# Refining a nanobody against ribosome-binding factor A

The target was ribosome-binding factor A from Oenococcus oeni.

Target sequence: MPKHAKSARLLRVEGTIQREISEILVKEVSDPRLKDVTITGIDMTPDFSIAYVYWTIYSDLASSGEKADAGLQAAKGLIKRQLARKMTTFKIPDLIFKRDTAIEYGDHIEQLIAKLNHESK

Starting nanobody, numbered sequentially along the chain: QVQLVESGGGLVQAGGSLRLSCAASGFTESINIMAWFRRAPGKEREFVAAIVLVNGRTYYADSVKGRFTISRDHAKNTVSLQMNSLRPEDTAVYYCAAIRIERSPGGGYTASVYWGQGTRVTVSA

Co-folded model of the target and the binder:
């Protein structure tokens, strides 16, 4: 993770990729393992070559995460092809899917809130 | 840059209600959490409520639980704070905050915060 703030262009591309992959998962992917998957964030390398795609799943079944991970790996080629159709002026990065734990646990959100209070000073 | 515009502040009698709204624009696709904070004159800014945009999970300060409700509306990156049963101690400038979480492949994260200009709420006895 770079120490510097991300450029406005990088942030905009990350947001676009998140929106487009989310739409692709709903509209173009029929794998039932992915029906409850939500994309929660994108972290791109500054050279735009790799996008880390963070995801979570709304399920109380322990195995749903493992199945969703397998489903995302299986759908990666399709997702990249669909993304290329939508972002014609941009070379599509390699996609690395990572399960997002940063926002799933209340303790992390409470720690974040505490940091915000300190920054307000 | 993300820009936040609050609205809905004003003067209200104790026991009354107000609904605050916050519209975010700019690089809103990267925003993970929307929150409300408040600052009374001479006091530190304090947390009021937050909502995680991707899943709708909400968090409240103890002082407002049961009286305030944070919600997202159908417009992206637009949130509201419904404030019921208002008390004079709720008098403050209310700030909207947009929070971006930067994750690392190694599992850590940091947060960046974008603040609105604030909207004044005055609750008269």
């Amino acid at each position: 993770m770079p120490k510097h703030a991300k450029s406005a262009r990088l942030l905009r591309v990350e947001g676009t990729i998140q929106r487009e992959i989310s739409e692709i998962l709903v509209k173009e992917v029929s794998d039932p393992r992915l029906k409850d998957v939500t994309i929660t964030g994108i972290d791109m390398t500054p050279d735009f070559s790799i996008a880390y795609v963070y995801w979570t799943i709304y399920s109380d079944l322990a195995s749903s995460g493992e199945k969703a991970d397998a489903g995302l790996q299986a759908a990666k080629g399709l997702i990249k092809r669909q993304l290329a159709r939508k972002m014609t002026t941009f070379k599509i990065p390699d996609l690395i899917f990572k399960r997002d734990t940063a926002i799933e646990y209340g303790d992390h959100i409470e720690q974040l809130i505490a940091k915000l209070n300190h920054e307000s000073k | 840059q993300v820009q936040l515009v609050e609205s809905g502040g004003g003067l209200v009698q104790a026991g009354g209600s107000l609904r605050l709204s916050c519209a975010a624009s700019g690089f809103t696709e990267s925003i993970n959490i929307m929150a409300w904070f408040r600052r009374a004159p001479g006091k530190e800014r304090e947390f009021v409520a937050a909502i995680v945009l991707v899943n709708g999970r909400t968090y409240y300060a103890d002082s407002v639980k049961g009286r305030f409700t944070i919600s997202r509306d159908h417009a992206k990156n637009t949130v509201s704070l419904q404030m019921n049963s208002l008390r004079p101690e709720d008098t403050a400038v209310y700030y909207c905050a947009a929070i971006r979480i930067e994750r690392s492949p190694g599992g850590g994260y940091t947060a960046s915060v974008y603040w609105g200009q604030g909207t004044r709420v005055t609750v008269s006895a």

All structures here are predictions, and each verdict on binding was computed from their interfaces rather than measured.

## 1. S112→Y

The CDR3 substitution S112→Y made a far better predicted binder and was kept. The starting nanobody could not be placed reliably on the target. The new tyrosine found no consistent partner in this model, so its contacts did not explain the gain.

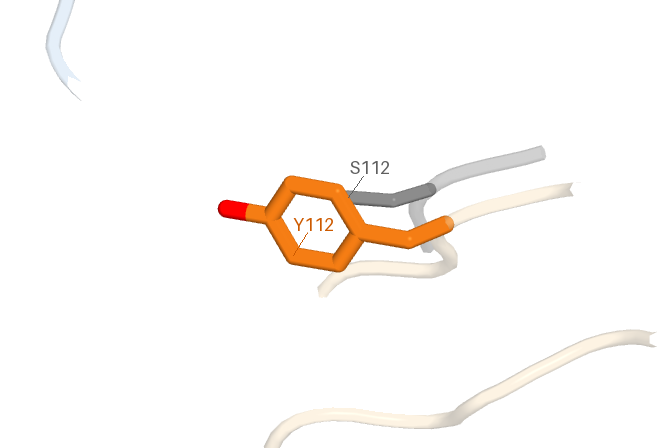
S112→Y, with the old side chain gray and the new one orange; target residues, blue in close-ups, are too distant to appear here. Throughout, dashed lines are the polar contacts of just the one model drawn; the text follows the consensus of the predictions, so the two can differ.

## 2. N55→F and Y109→S

Together, N55→F in CDR2 and Y109→S in CDR3 were predicted to strengthen binding, and both were carried forward. Asparagine had rested against only the target's Y58, whereas phenylalanine also reached T56, I103 and E104. Serine gave up the tyrosine's packing and merely grazed target A102 and K115.

Elsewhere, binder V52 and I101 gained contact with target I103, while binder E102 and R103 lost some packing. An aromatic ring plausibly suited the partly nonpolar patch around I103, but neither substitution was tested alone.

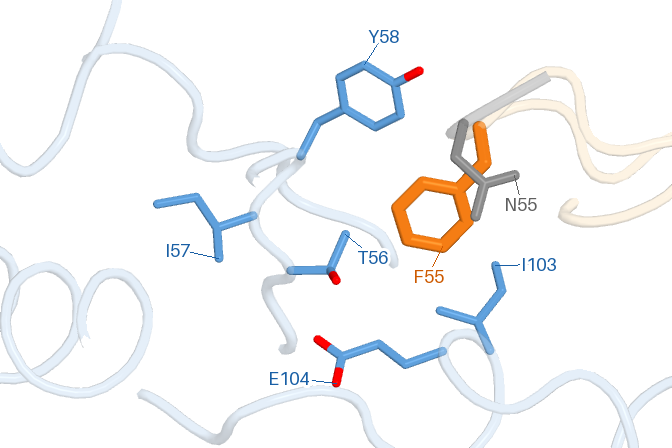
N55→F beside target T56, I57, Y58, I103 and E104.

## 3. R103→M

R103→M in CDR3 was predicted to weaken binding greatly and was discarded. Arginine had hydrogen-bonded to the backbone of target T40, lain against Y54 and formed a salt bridge with D100. With methionine, no reliable binding orientation emerged. Methionine is long but has neither a charge nor side-chain hydrogen-bond donors, which suggested that those polar interactions helped anchor the loop.

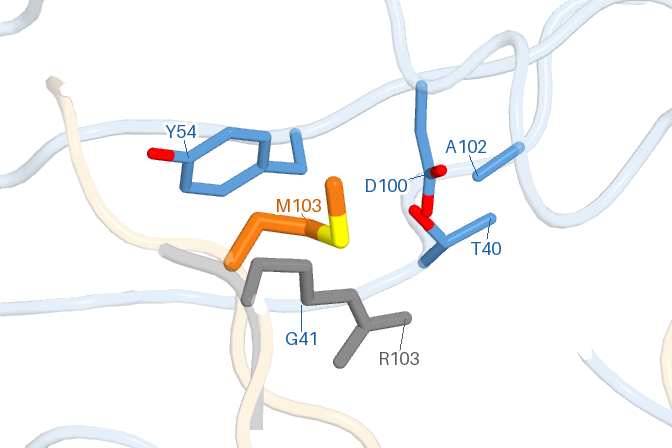
R103→M among target T40, G41, Y54, D100 and A102.

## 4. E29→F, E102→H and T110→S

Combining E29→F in CDR1 with E102→H and T110→S in CDR3 gave a better predicted binder, which became the best design so far. Binder E29 had formed a salt bridge with target R19; phenylalanine instead lay along Q18, R19 and S22. Binder positions 102 and 110, previously in only glancing contact, both settled against target P2.

Binder R100 also gained a salt bridge with target E14, plus packing and a hydrogen bond at L11. These additions may have outweighed the lost charge pair, though the credit could not be divided among the substitutions.

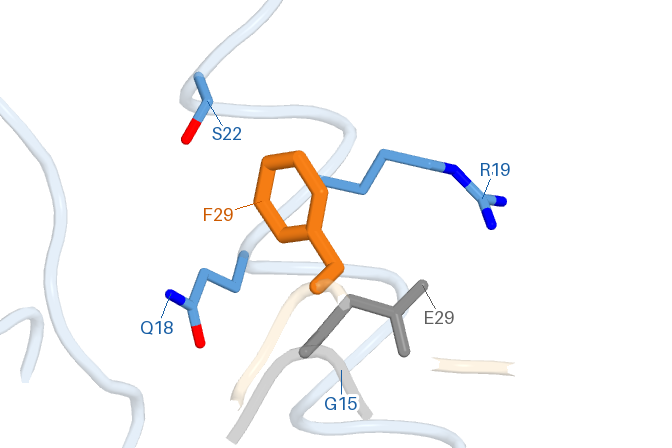
E29→F alongside target G15, Q18, R19 and S22.

## 5. V54→M

The CDR2 mutant V54→M was a far poorer predicted binder, so valine stayed. It had fitted against target T38, T40 and I103. Methionine kept both threonines but exchanged I103 for T56, and binder Y112 lost contact with target A5. The site may prefer a compact, branched side chain to a long, flexible one.

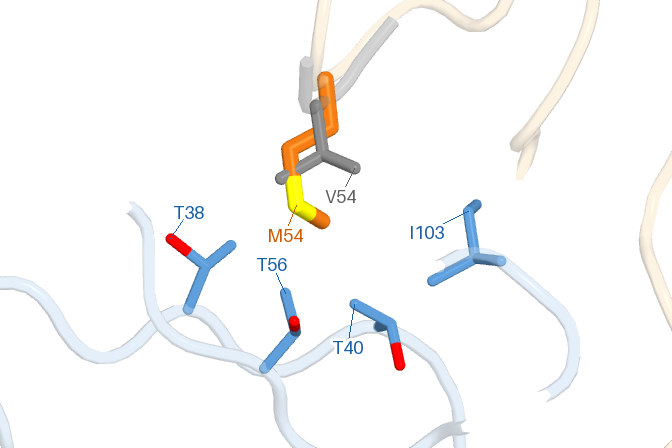
V54→M near target T38, T40, T56 and I103.

## 6. V54→I

V54→I left predicted binding about the same and was not adopted. Isoleucine lost target T40 but retained T38 and I103. Like valine, it branches next to the backbone, so the contrast with methionine suggested that shape and contact with I103 mattered more here than touching T40.

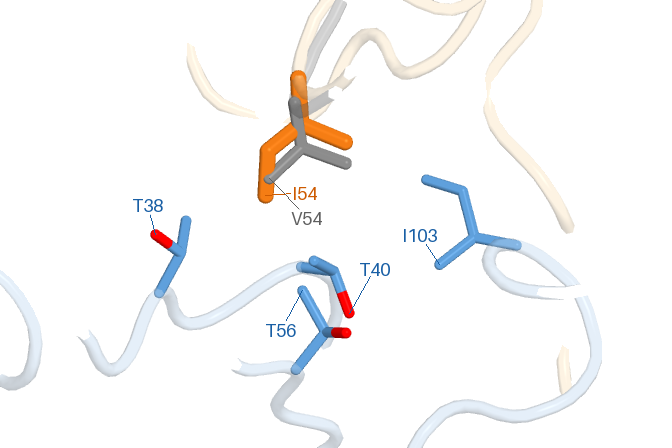
V54→I with target T38, T40, T56 and I103.

## 7. Y112→S

The reversion Y112→S was predicted to weaken binding, and tyrosine was retained. In the best design so far, it lay against target P2, A5 and L11 and hydrogen-bonded to the backbone of K6. Serine held none of these contacts, and binder V54 and I101 both lost target I103. The large ring and its hydroxyl probably secured the target's N-terminal segment, which serine was too short to reach.

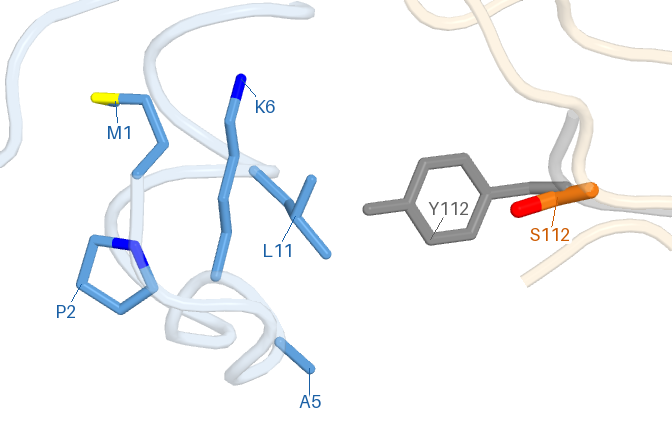
Y112→S beside target M1, P2, A5, K6 and L11.

## 8. R103→T and S110→V

Pairing R103→T with S110→V produced a far poorer predicted binder, and neither was kept. Threonine still touched target Y54 and hydrogen-bonded to it and to D100, but lacked the salt bridge and the bond to the T40 backbone. Valine lost serine's contact with target P2, and binder N32 also lost its hydrogen bond to T40. This fitted a need for arginine's reach and charge, although valine may have contributed.

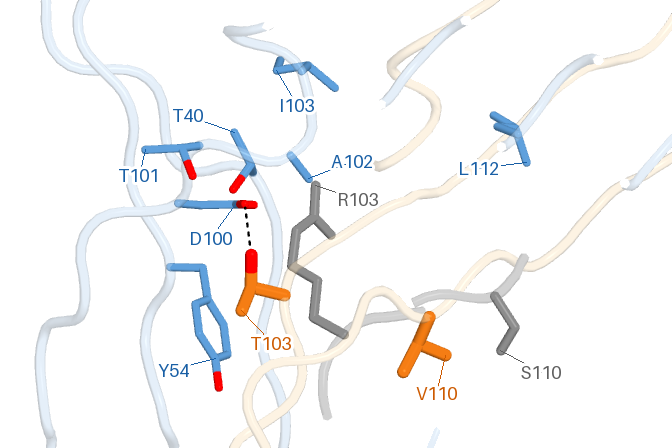
R103→T and S110→V, with target residues including T40, Y54, D100 and L112.

## 9. S30→F

Predicted binding was essentially unchanged by S30→F in CDR1, and serine stayed. Its hydrogen bond to target Q18 gave way to a ring that only brushed G15 and Q18. That bond appeared dispensable, and the added bulk found little to rest on.

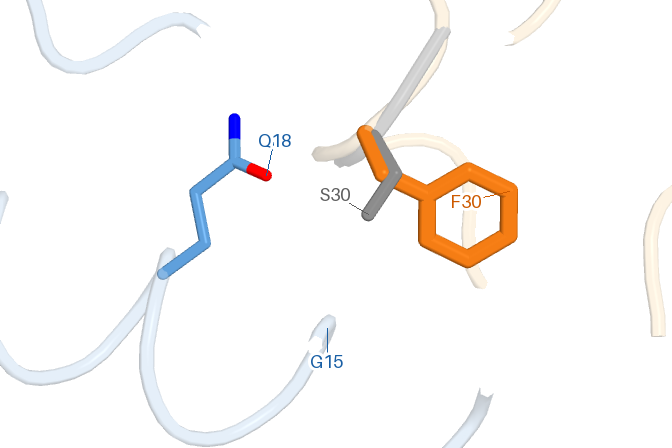
S30→F next to target G15 and Q18.

## 10. S30→K, I101→T and S104→D

The mutant carrying S30→K, I101→T and S104→D was a much poorer predicted binder and was set aside. Lysine lost the hydrogen bond to target Q18, threonine kept target I103 but lost L112, and aspartate had no lasting partner where serine had skimmed target D43 and Y54.

The nanobody shifted, and its F29 left target Q18 and R19. Reduced hydrophobic packing or repulsion near D43 could have contributed, but the causes could not be separated.

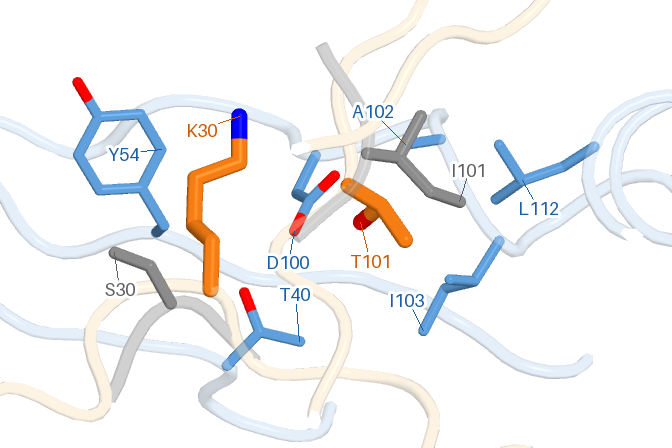
S30→K and I101→T, with the old binder overlaid on the new pose, near target T40, Y54, D100, I103 and L112.

## 11. H102→L

H102→L in CDR3 made no appreciable difference to predicted binding and was not taken forward. Leucine lost histidine's contact with target P2 and only grazed L11. Binder S110 and Y112 also parted from P2, implying that packing on this proline was not essential.

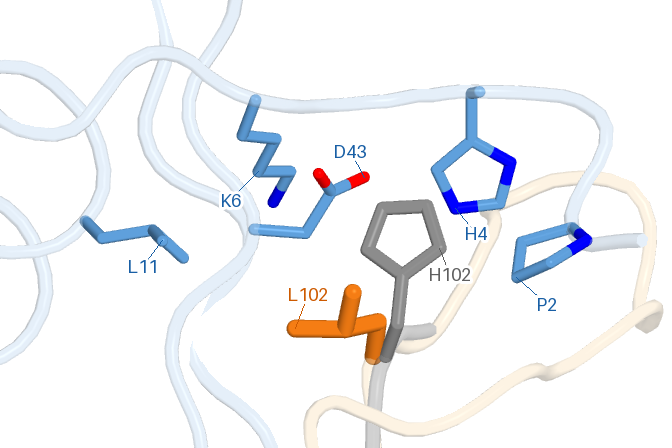
H102→L amid target P2, H4, K6, L11 and D43.

## 12. S109→K and Y112→S

S109→K with Y112→S was predicted to weaken binding, so the pair was dropped. Binder position 109 exchanged a backbone hydrogen bond to target K115 for packing against A102. Position 112 again lost its hold on target P2, A5, K6 and L11. Since Y112→S alone had caused a similar setback, the missing tyrosine was the likelier cause.

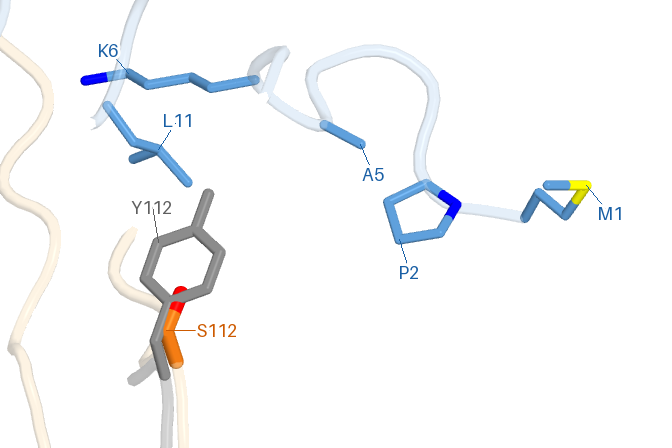
Y112→S in the double mutant, with target M1, P2, A5, K6 and L11.

## 13. V113→M

A far poorer predicted binder resulted from V113→M in CDR3, and valine remained. Both side chains touched target L116. With methionine, however, binder F37 lost L116 and binder I101 lost target I103, despite new framework contacts with target N117 and K121. The longer chain may have disturbed neighboring packing, though its own contact did not explain so large a decline.

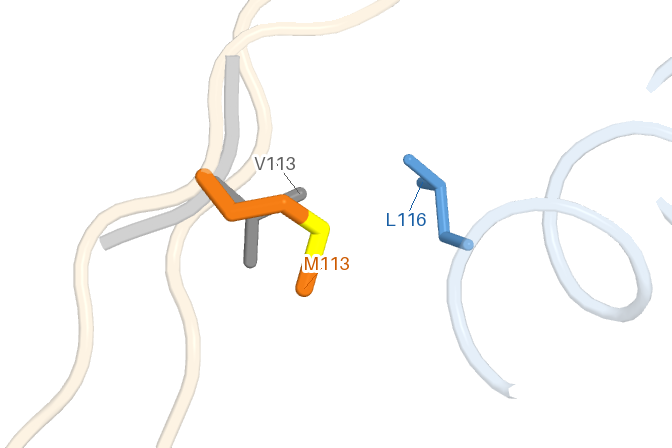
V113→M against target L116.

## 14. S109→K

On its own, S109→K was neutral for predicted binding and was not kept. Lysine preserved the backbone hydrogen bond to target K115 and added contact with A102, while binder I101 lost target L112. This tolerance supported attributing the earlier double mutant's decline to Y112→S.

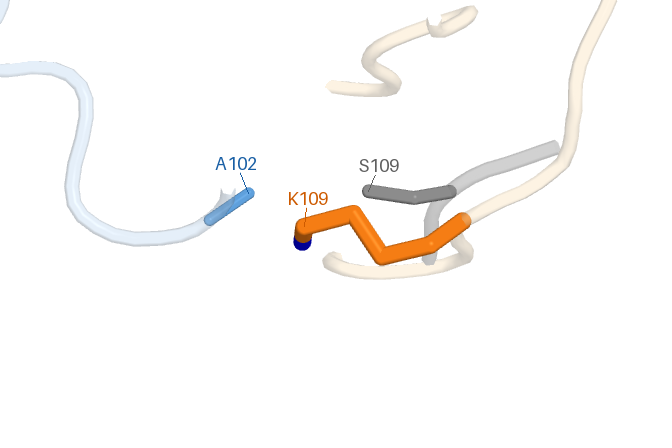
S109→K near target A102.

## 15. Y59→S, R103→K and S104→T

Y59→S in CDR2, with R103→K and S104→T in CDR3, was predicted to weaken binding sharply, and all were rejected. The mutant could not be positioned with confidence. Binder Y59 had covered target I109, E110 and I113, and binder R103 had linked target T40, Y54 and D100; S104 had made little contact. Lysine keeps arginine's charge but lacks its flat, multiply hydrogen-bonding tip. That might have mattered, as might losing the tyrosine ring.

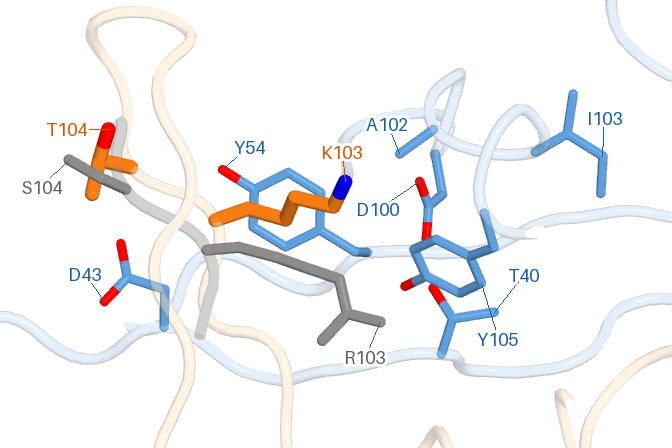
R103→K and S104→T, with target residues including T40, D43, Y54 and D100.

## 16. Y59→R

Y59→R gave a poorer predicted binder, leaving the best design so far unchanged. Arginine formed a salt bridge with target E110 but abandoned I109 and I113, and binder F55 and I101 lost target I103. A new charge pair apparently could not replace a ring covering the helix's hydrophobic face.

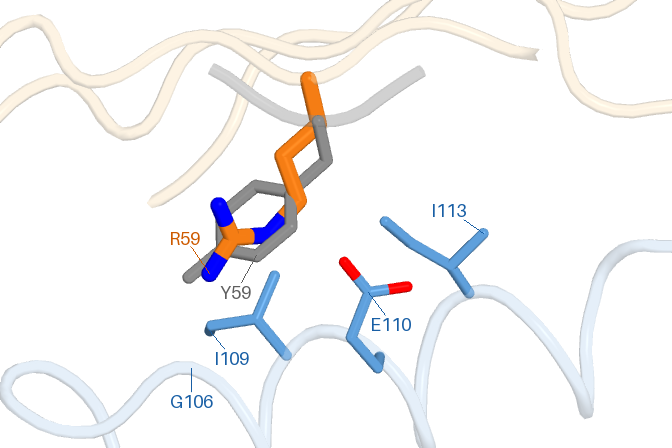
Y59→R facing target G106, I109, E110 and I113.

## 17. I101→W

The CDR3 substitution I101→W was predicted to weaken binding severely and was discarded. Tryptophan retained isoleucine's contacts with target I103 and L112 and added A102, H108 and I109. Meanwhile, binder V54 lost target I103, and binder R100 lost both its packing and its hydrogen bond at target L11. The bulky ring seemed to gain local contacts at its neighbors' expense.

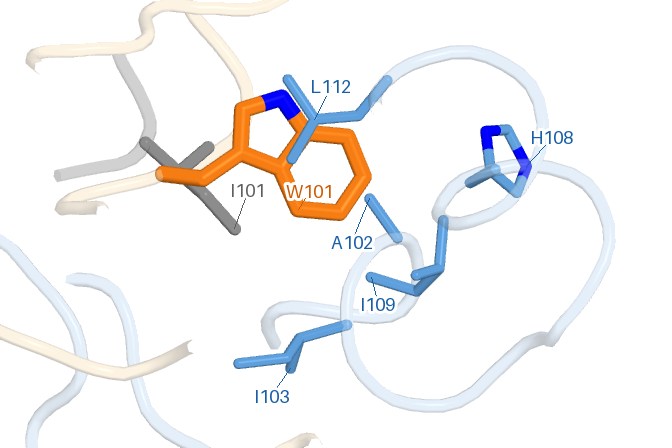
I101→W among target A102, I103, H108, I109 and L112.

## 18. I33→L

With I33→L in CDR1, the nanobody became a better predicted binder, and leucine was kept. Both isomers rested against target I109. Binder F47 gained contact with target N117, while binder V54, P105 and A111 lost target T40, Y52 and L112, respectively. Different branching may have adjusted the fit along the helix, but the contacts offered no clear explanation.

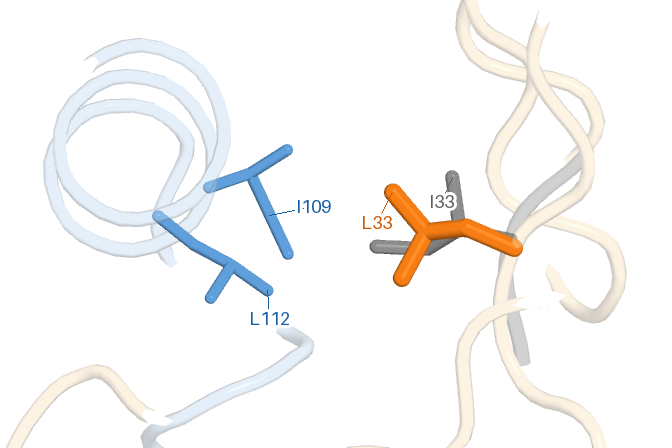
I33→L beside target I109 and L112.

## The resulting design

The best design overall carried E29→F, I33→L, N55→F, E102→H, Y109→S, T110→S and S112→Y. It was a far better predicted binder than the starting nanobody, with a confidently modelled interface.

Final sequence: QVQLVESGGGLVQAGGSLRLSCAASGFTFSINLMAWFRRAPGKEREFVAAIVLVFGRTYYADSVKGRFTISRDHAKNTVSLQMNSLRPEDTAVYYCAAIRIHRSPGGGSSAYVYWGQGTRVTVSA

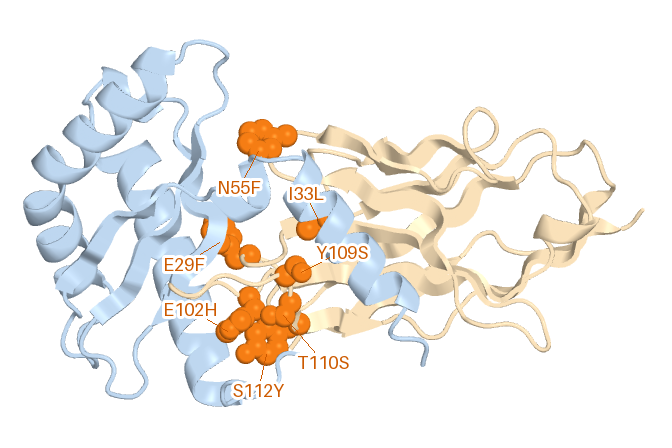
The whole final complex, with the target pale blue, the binder pale orange and side chains that differ from the start as orange spheres.

## What this target wants from a binder

The predictions favored well-fitted hydrophobic side chains along the target's C-terminal helical region. Binder V52, V54 and F55 gathered around target I103. Binder L33 met target I109, an aromatic Y59 covered I109 and I113, I101 met L112, and V113 met L116. The binder's framework residues F37 and F47 extended this surface to target N117.

They also favored arginine at binder position 103, joining the target's T40 backbone, Y54 and D100, and tyrosine at 112, against the target's N-terminal segment. Binder R100 paired with target E14, and binder F29 lay against target R19. Binder positions 30, 102 and 109 tolerated the single substitutions tried.

The predictions argued against removing binder R103 or Y112, putting methionine at 54 or 113, enlarging 101 to tryptophan, or trading the ring at 59 for a salt bridge. They favored side chains that preserved the surrounding fit over ones that simply added contacts of their own.